# Side-chain changes in an antibody Fv modelled against ribosomal protein bL21

The target was bL21, a protein of the large ribosomal subunit of *Rhodopirellula baltica*. The site consisted mainly of β-strands with an adjoining loop, and presented both hydrophobic and charged side chains.

Target sequence: MYAIFVDGGRQYRVEPGMELDVDYRDIAAGENLKFETVLAVGAEDGLKLGAPTLDGVSVSASVLGMSQDKKIYIQKFRRRKHSKKRTGHRQKNTRIRIEEIAGV

Starting antibody Fv: VH: QVQLVQSGAEVKKPGSSVKVSCKASGGSFSVHFISWVRQAPGQGLEYLGYIFPFLSFTNYNEKFKGRVTITADKSTSTAYMELSSLRSEDTAVYYCARDIEGFNTGEDPRDVWGQGTMVTVSS VL: DVVMTQSPLSLPVTLGQPASISCRSSQSLLSEAGNNYLNWFQQRPGQSPRRLIYKASNRDSGVPDRFSGSGSGTDFTLKISRVEAEDVGVYYCMQDNFGSITFGQGTKLEIK

Backbone model:
Amino acid sequence: MYAIFVDGGRQYRVEPGMELDVDYRDIAAGENLKFETVLAVGAEDGLKLGAPTLDGVSVSASVLGMSQDKKIYIQKFRRRKHSKKRTGHRQKNTRIRIEEIAGV
Amino acid sequence: QVQLVQSGAEVKKPGSSVKVSCKASGGSFSVHFISWVRQAPGQGLEYLGYIFPFLSFTNYNEKFKGRVTITADKSTSTAYMELSSLRSEDTAVYYCARDIEGFNTGEDPRDVWGQGTMVTVSS
Amino acid sequence: DVVMTQSPLSLPVTLGQPASISCRSSQSLLSEAGNNYLNWFQQRPGQSPRRLIYKASNRDSGVPDRFSGSGSGTDFTLKISRVEAEDVGVYYCMQDNFGSITFGQGTKLEIK
Repeated sequence: MYAIFVDGGRQYRVEPGMELDVDYRDIAAGENLKFETVLAVGAEDGLKLGAPTLDGVSVSASVLGMSQDKKIYIQKFRRRKHSKKRTGHRQKNTRIRIEEIAGV
Repeated sequence: QVQLVQSGAEVKKPGSSVKVSCKASGGSFSVHFISWVRQAPGQGLEYLGYIFPFLSFTNYNEKFKGRVTITADKSTSTAYMELSSLRSEDTAVYYCARDIEGFNTGEDPRDVWGQGTMVTVSS
Repeated sequence: DVVMTQSPLSLPVTLGQPASISCRSSQSLLSEAGNNYLNWFQQRPGQSPRRLIYKASNRDSGVPDRFSGSGSGTDFTLKISRVEAEDVGVYYCMQDNFGSITFGQGTKLEIK
């Protein structure tokens, strides 16, 4: 089972147990996040598409900590938002682990 | 039933770009992951990226950061892969393929592959 | 990046005998849902690739039952119980680790 959700204007394809970087937020390791803007779910019984979102579907995650520029975003629309205005900085991110796709 | 037909072979100079098309017929298009995979002569398979056309959701191999762009036109059921700043190392057969990842469980549709497009980069 | 390492890279086999190909991942491919996201592909000479096995052990439709996949986590095996002449080609494992896809180097199977 996978989900595609939106956070900070970016789309992410995720599965339970996956680790990924999302936009930085000031949240400590061990805290939880819930993403409620879910566009699609690929389940064993088929693909479910939102119109534009799937009501009652969410993605829960745990925060692993902060990370910096360890992985370059390869999704085109997210990469195009990586501004040249980040003078002398590597981008901060929040590392998360996907725990559950709920409401399916 | 489902077929993927790719554009013809291309010969390119270093520093130029190539855009390969992949037209689907005989089934749905927009709700399938369309992947691009290349194979240099005598070499193995190398993943470039995919698109989920319904959402225009893309994923790219980090190795090709900034050089690969994958798009789709739902109205013509056609996916495109553009590779820029070509080098001699980019000489390969380029494949499009549908559903190679098996993201759905159990009864996933069979993978469907295009015939391949030879791209030759020579000075 | 997840590195996929196949062995052997060249596999000469006597017709009718079994064959075994190993694939090792640098990271676990086992999801919390209990799925191993490891696929096996066959490429016959002069042809496009074709998936044989998805999720480590599930045979795609139309794939002969002499092909089987096994393994979990980081170590996976493709077996051919009795090699036939049509099995000549290159075999690749492939992983999808949540937004990165990589192939093994390939194993060239030949009849000796």

All structures and outcomes described here were computed, and none came from an experiment. Binder residues are labelled heavy or light and numbered sequentially along each chain. Each mutant was made from, and compared with, the best design so far, termed the reference.

## Heavy Phe57Val

Heavy Phe57Val was predicted to bind worse than the starting design. This CDR-H2 ring had lain across target Gln11, Tyr12 and Arg13, a stretch that valine was probably too short to cover. The mutant could not be placed reliably.

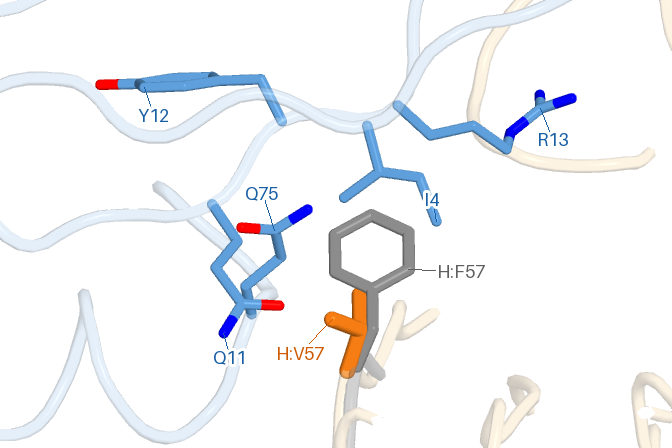
Heavy Phe57Val overlaid on the reference pose, with the old side chain gray, the new one orange, and target Ile4, Gln11, Tyr12, Arg13 and Gln75 blue. Only one of the repeated predictions is pictured each time, with dashes for its possible hydrogen bonds; only those that persist from model to model count as bonds in the text.

## Light Glu32Ser

Light Glu32Ser was computed to be favorable and became the reference. The CDR-L1 glutamate had sat near target Glu99, whereas serine formed a backbone-to-backbone hydrogen bond with target Gly17. Relief of charge repulsion was a likely cause. Heavy Phe33 also gained packing on target Ile4, and light Phe98 on target Leu20.

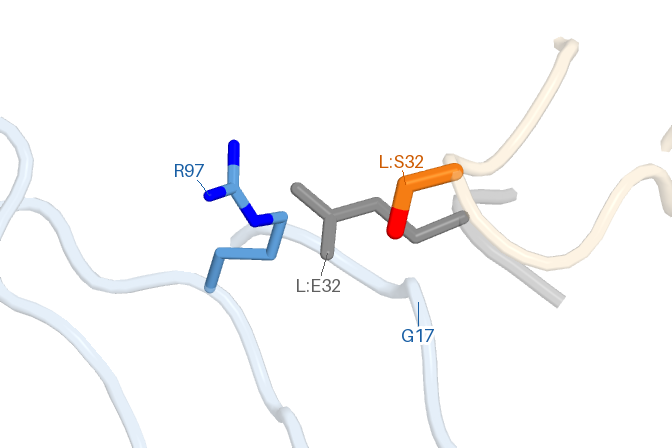
Light Glu32Ser near target Gly17 and Arg97, with the old binder overlaid on the new pose.

## Heavy Phe33Ala

With heavy Phe33Ala, the modelled interaction became much weaker. The CDR-H1 ring had rested against target Tyr2, Ile4 and Arg13. Truncation presumably left a gap there, and no dependable pose emerged.

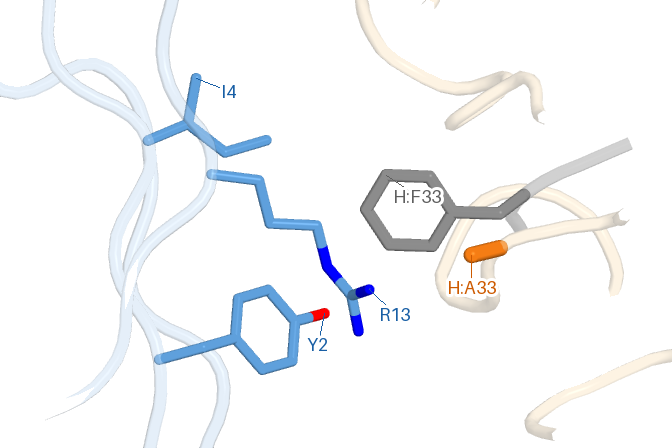
Heavy Phe33Ala with target Tyr2, Ile4 and Arg13.

## Heavy Phe33Ile

Heavy Phe33Ile was far inferior by the score. Its placement was also uncertain, suggesting that a branched hydrophobic group could not substitute for a flat ring against target Tyr2 and Arg13.

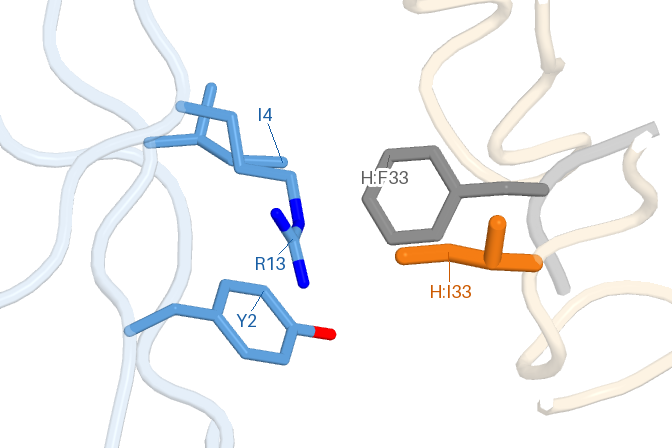
Heavy Phe33Ile with target Tyr2, Ile4 and Arg13.

## Heavy Phe33Gln

Heavy Phe33Gln was predicted to bind far worse. Glutamine offered length but little nonpolar surface to replace the ring's packing, and the complex was again poorly defined.

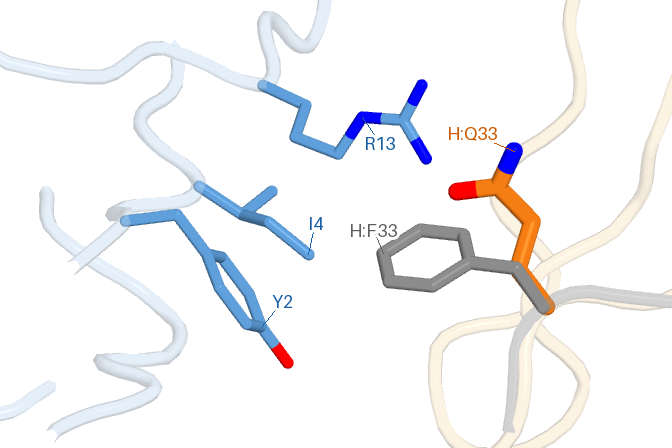
Heavy Phe33Gln overlaid on the reference pose, beside target Tyr2, Ile4 and Arg13.

## Heavy Phe33Tyr + heavy Tyr50Glu + light Tyr37Phe

Heavy Phe33Tyr + heavy Tyr50Glu + light Tyr37Phe was computed to be highly unfavorable. It added a hydroxyl at heavy 33, removed the heavy 50 ring from target Arg13, and took the hydroxyl from light Tyr37, which had hydrogen-bonded to target Glu15. No trustworthy pose resulted, and the effects could not be separated.

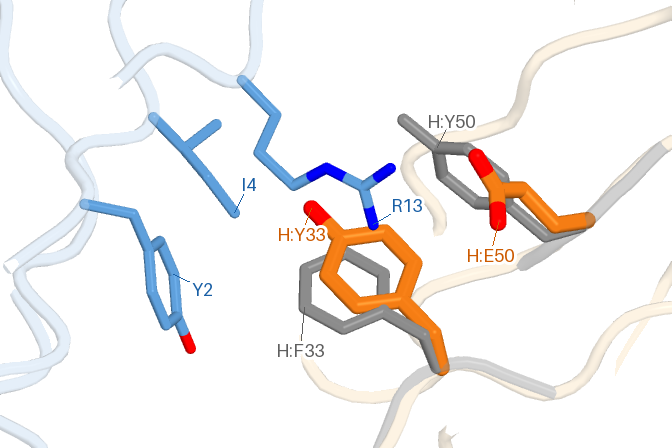
Heavy Phe33Tyr + heavy Tyr50Glu overlaid on the reference pose, beside target Tyr2, Ile4 and Arg13.

## Light Gly99Asp

Light Gly99Asp greatly weakened the modelled interaction. This CDR-L3 glycine had made no persistent target contact and the mutant had no reliable pose, so contacts did not explain the loss. A negative charge may have been poorly tolerated there.

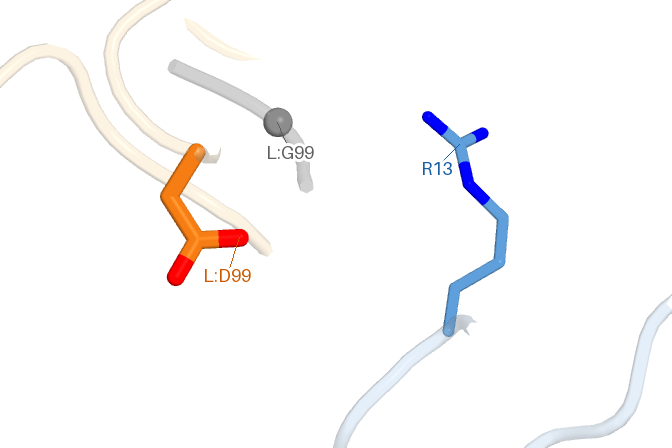
Light Gly99Asp overlaid on the reference pose, with target Arg13.

## Heavy Val31Arg + heavy Phe54Ile + light Ser32Met

Heavy Val31Arg + heavy Phe54Ile + light Ser32Met was about level with the reference by the score and was not retained. Heavy 31 and 54 kept their respective partners, target Leu47 and Leu49, while light 32 traded its bond to target Gly17 for packing on target Arg97. Neighboring contacts were both gained and lost, so opposing effects may have cancelled.

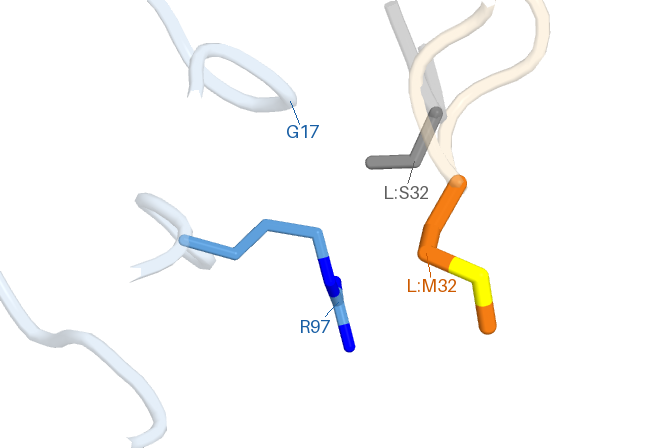
Light Ser32Met with target Gly17 and Arg97.

## Heavy Leu55Tyr + heavy Phe103Val

Heavy Leu55Tyr + heavy Phe103Val was predicted to bind worse. Tyrosine hydrogen-bonded to the backbone of target Leu39 and Gly50 and reached target Leu49, but lost leucine's contact with target Ile4. In CDR-H3, valine kept target Tyr2 and Arg13 but no longer reached target Glu15 or Met18. Lost packing at either position may have outweighed the new bonds.

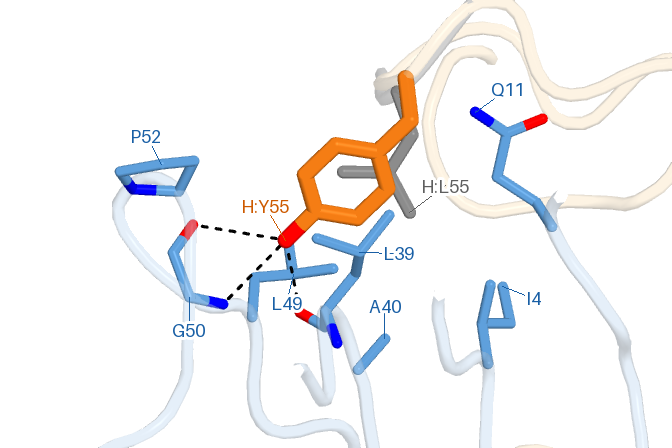
Heavy Leu55Tyr with target Ile4, Leu39, Leu49 and Gly50.

## Heavy Phe54Ile

Heavy Phe54Ile alone was superior by the score and was carried forward. Both side chains contacted target Leu49, and some packing elsewhere was lost, including that of heavy Phe52 on the same leucine. The contacts therefore did not account for the gain.

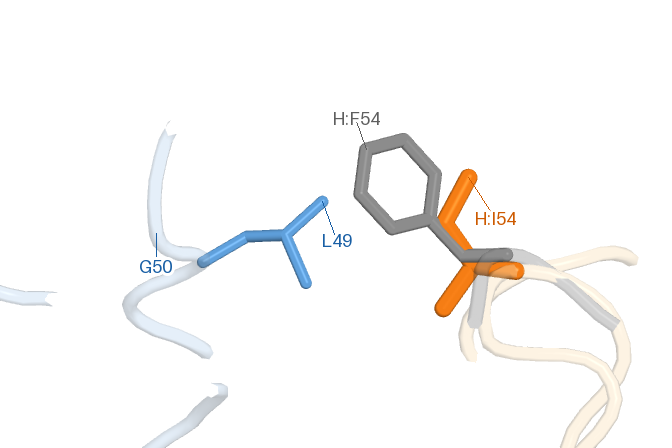
Heavy Phe54Ile with target Leu49 and Gly50.

## Heavy Ile54Leu

The modelled interaction grew weaker with heavy Ile54Leu. Leucine still met target Leu49, but heavy Phe52 lost target Leu47. Because the two side chains are isomers, the position of the branch probably mattered.

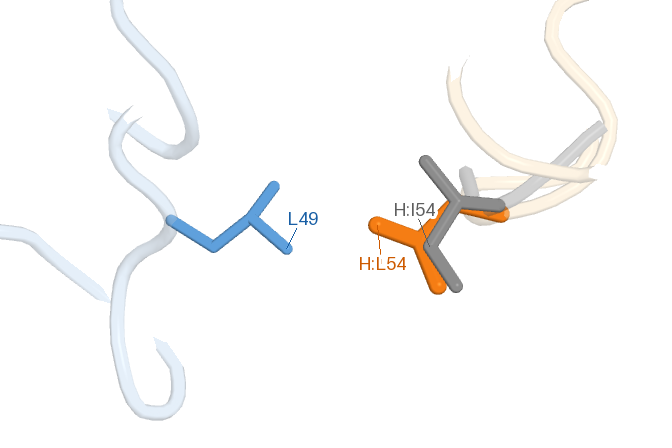
Heavy Ile54Leu with target Leu49.

## Light Ser31Phe + light Phe98Tyr

Light Ser31Phe + light Phe98Tyr was computed to be strongly unfavorable. The serine had lain against target Gly17, and the phenylalanine against target Tyr12, Arg13 and Leu20. Either enlargement could have crowded the interface, but the mutant's pose was too uncertain to tell.

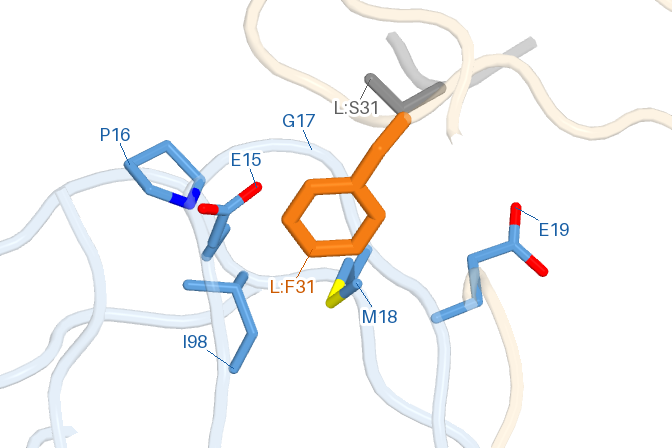
Light Ser31Phe overlaid on the reference pose, beside target Glu15 through Glu19 and Ile98.

## Heavy Leu55Trp

Heavy Leu55Trp was inferior by the score. Tryptophan kept target Leu39 but exchanged target Ile4 and Leu49 for Gly50 and Pro52, while heavy Phe57 lost target Tyr12 and Arg13. Like tyrosine earlier, this large ring seemed unable to occupy leucine's place beside target Ile4.

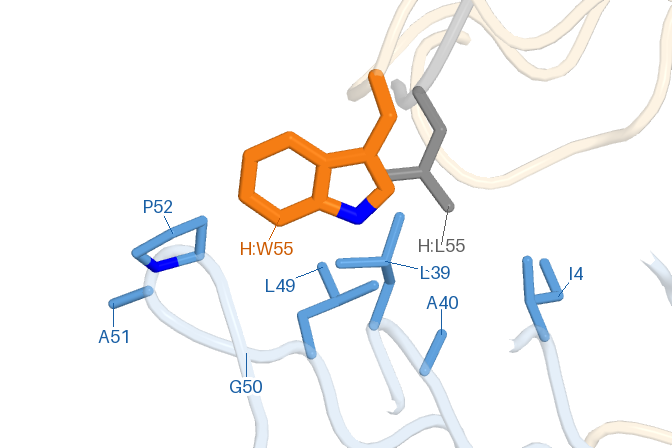
Heavy Leu55Trp with target Ile4, Leu39, Leu49, Gly50 and Pro52.

## Heavy Phe103His + light Ser32Met + light Gly99Leu

Heavy Phe103His + light Ser32Met + light Gly99Leu was predicted to bind better and became the reference. Histidine replaced broad ring packing with a hydrogen bond to target Glu15. Methionine gave up serine's backbone bond and lay against target Pro16 and Gly17, while leucine made no lasting contact. The pose shifted, and heavy Leu55 gained a backbone hydrogen bond to target Gln11. No single change could be credited.

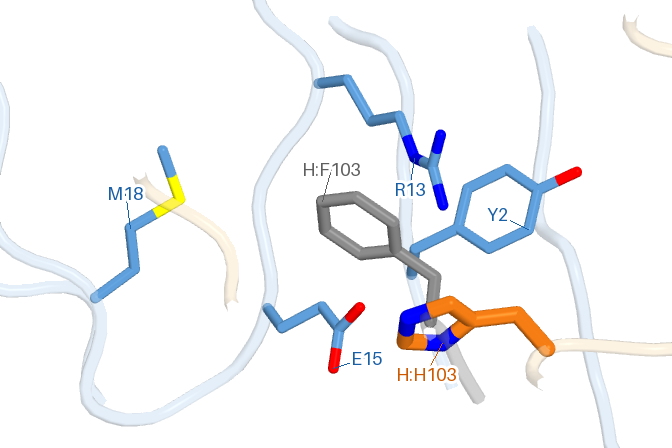
Heavy Phe103His with target Tyr2, Arg13, Glu15 and Met18.

## Heavy Phe52Asn + heavy Phe57Gln + heavy Thr105Ile

Heavy Phe52Asn + heavy Phe57Gln + heavy Thr105Ile made the modelled interaction far weaker. Heavy Phe52 had covered target Ile4 and Leu47, and heavy Phe57 target Gln11 through Arg13, whereas the threonine only grazed the region around target Gly46. No credible pose remained, plausibly because amides had replaced both rings, although no change was isolated.

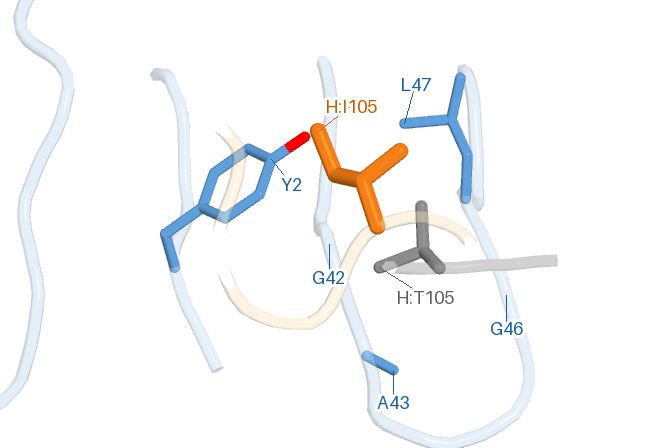
Heavy Thr105Ile overlaid on the reference pose, beside target Tyr2, Gly42, Ala43, Gly46 and Leu47.

## Heavy Val31Lys + light Leu99Lys

Heavy Val31Lys + light Leu99Lys was computed to be favorable, and both changes were kept. Heavy 31 moved from target Leu47 to Leu49, presumably packing through lysine's methylene groups. Light 99 still lacked a steady partner, and the source of the gain remained unclear.

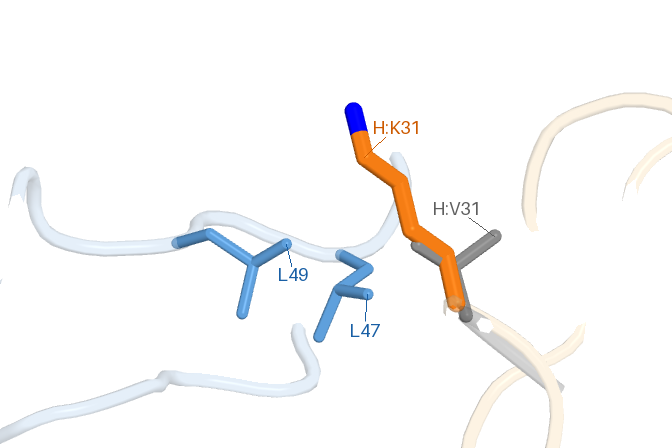
Heavy Val31Lys with target Leu47 and Leu49.

## Heavy Tyr50Leu

Heavy Tyr50Leu strengthened the modelled interaction and entered the reference. Tyrosine had hydrogen-bonded to target Arg13, which leucine scarcely reached. In the shifted pose, light Phe98 gained target Tyr2 and Arg13, and heavy Thr105 gained target Gly46. This packing may have outweighed the polar losses, which included the bond from heavy His103 to target Glu15 and a salt bridge from light Lys55 to target Glu44.

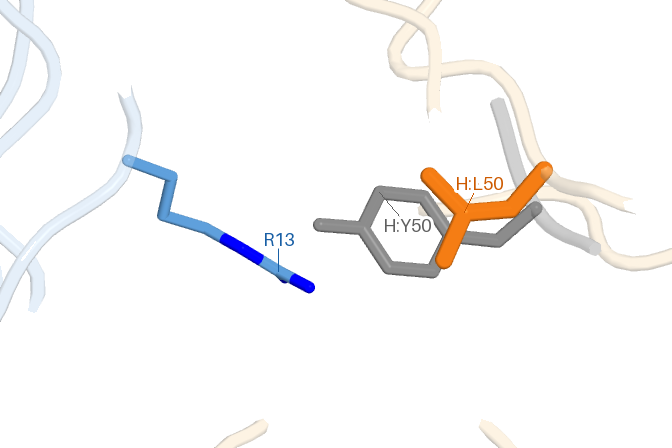
Heavy Tyr50Leu with target Arg13.

## Heavy Ile54Arg

Heavy Ile54Arg was predicted to bind far worse. Arginine still touched target Leu49, but the pose moved. Heavy His103 regained its bond to target Glu15, while heavy Phe52, heavy Thr105 and light Phe98 lost target Ile4, Gly46 and Tyr2, respectively. A long, charged side chain probably suited this hydrophobic patch poorly.

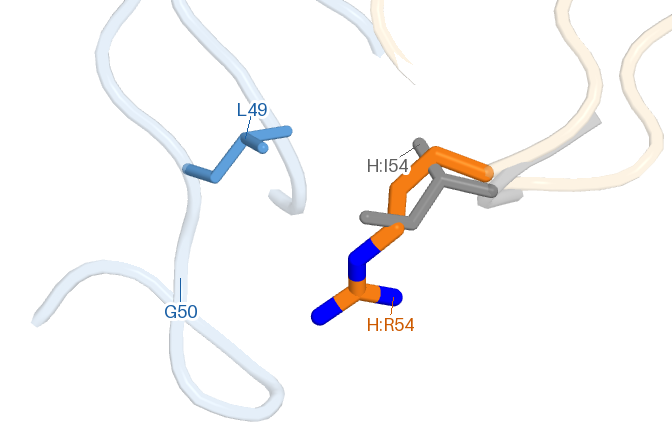
Heavy Ile54Arg with target Leu49 and Gly50.

## The final design and the target's preferences

The best design was the reference established by heavy Tyr50Leu, and it was predicted to bind far better than the start. It carried heavy Val31Lys + Tyr50Leu + Phe54Ile + Phe103His and light Glu32Met + Gly99Lys, and its interface was modelled with confidence.

Final sequence: VH: QVQLVQSGAEVKKPGSSVKVSCKASGGSFSKHFISWVRQAPGQGLEYLGLIFPILSFTNYNEKFKGRVTITADKSTSTAYMELSSLRSEDTAVYYCARDIEGHNTGEDPRDVWGQGTMVTVSS VL: DVVMTQSPLSLPVTLGQPASISCRSSQSLLSMAGNNYLNWFQQRPGQSPRRLIYKASNRDSGVPDRFSGSGSGTDFTLKISRVEAEDVGVYYCMQDNFKSITFGQGTKLEIK

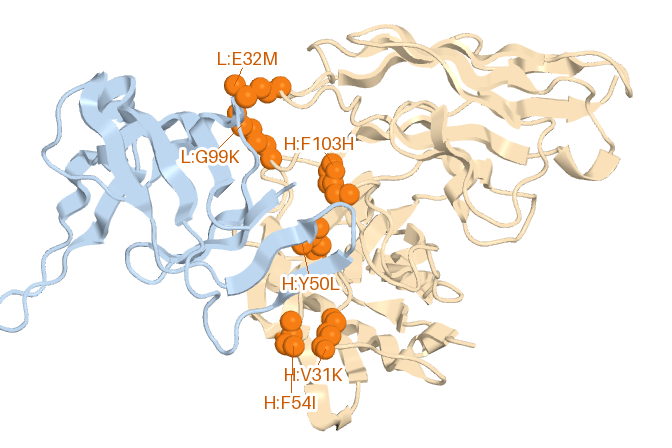
The final complex, with the target pale blue, the binder pale orange and side chains differing from the start as orange spheres.

The predictions favored a hydrophobic CDR-H2 over target Ile4, Leu39, Leu47 and Leu49, with phenylalanine at heavy 52, isoleucine at heavy 54 and leucine at heavy 55. Around target Arg13 they favored the rings of heavy Phe33, heavy Phe57 and light Phe98, accompanied by a salt bridge from heavy Glu101 and by leucine at heavy 50. At the target loop, light Tyr37 hydrogen-bonded to target Glu15 and uncharged light Met32 covered target Pro16 and Gly17. Lysines at heavy 31 and light 99 were supported only as a pair. The latter finally contacted target Met18 and the backbone of target Glu19, despite the nearby like charge of target Arg95.

The predictions disfavored acidic residues at light 32 and 99, removal of the ring at heavy 33 or 57, large aromatics at heavy 55, and leucine or especially arginine in place of heavy Ile54.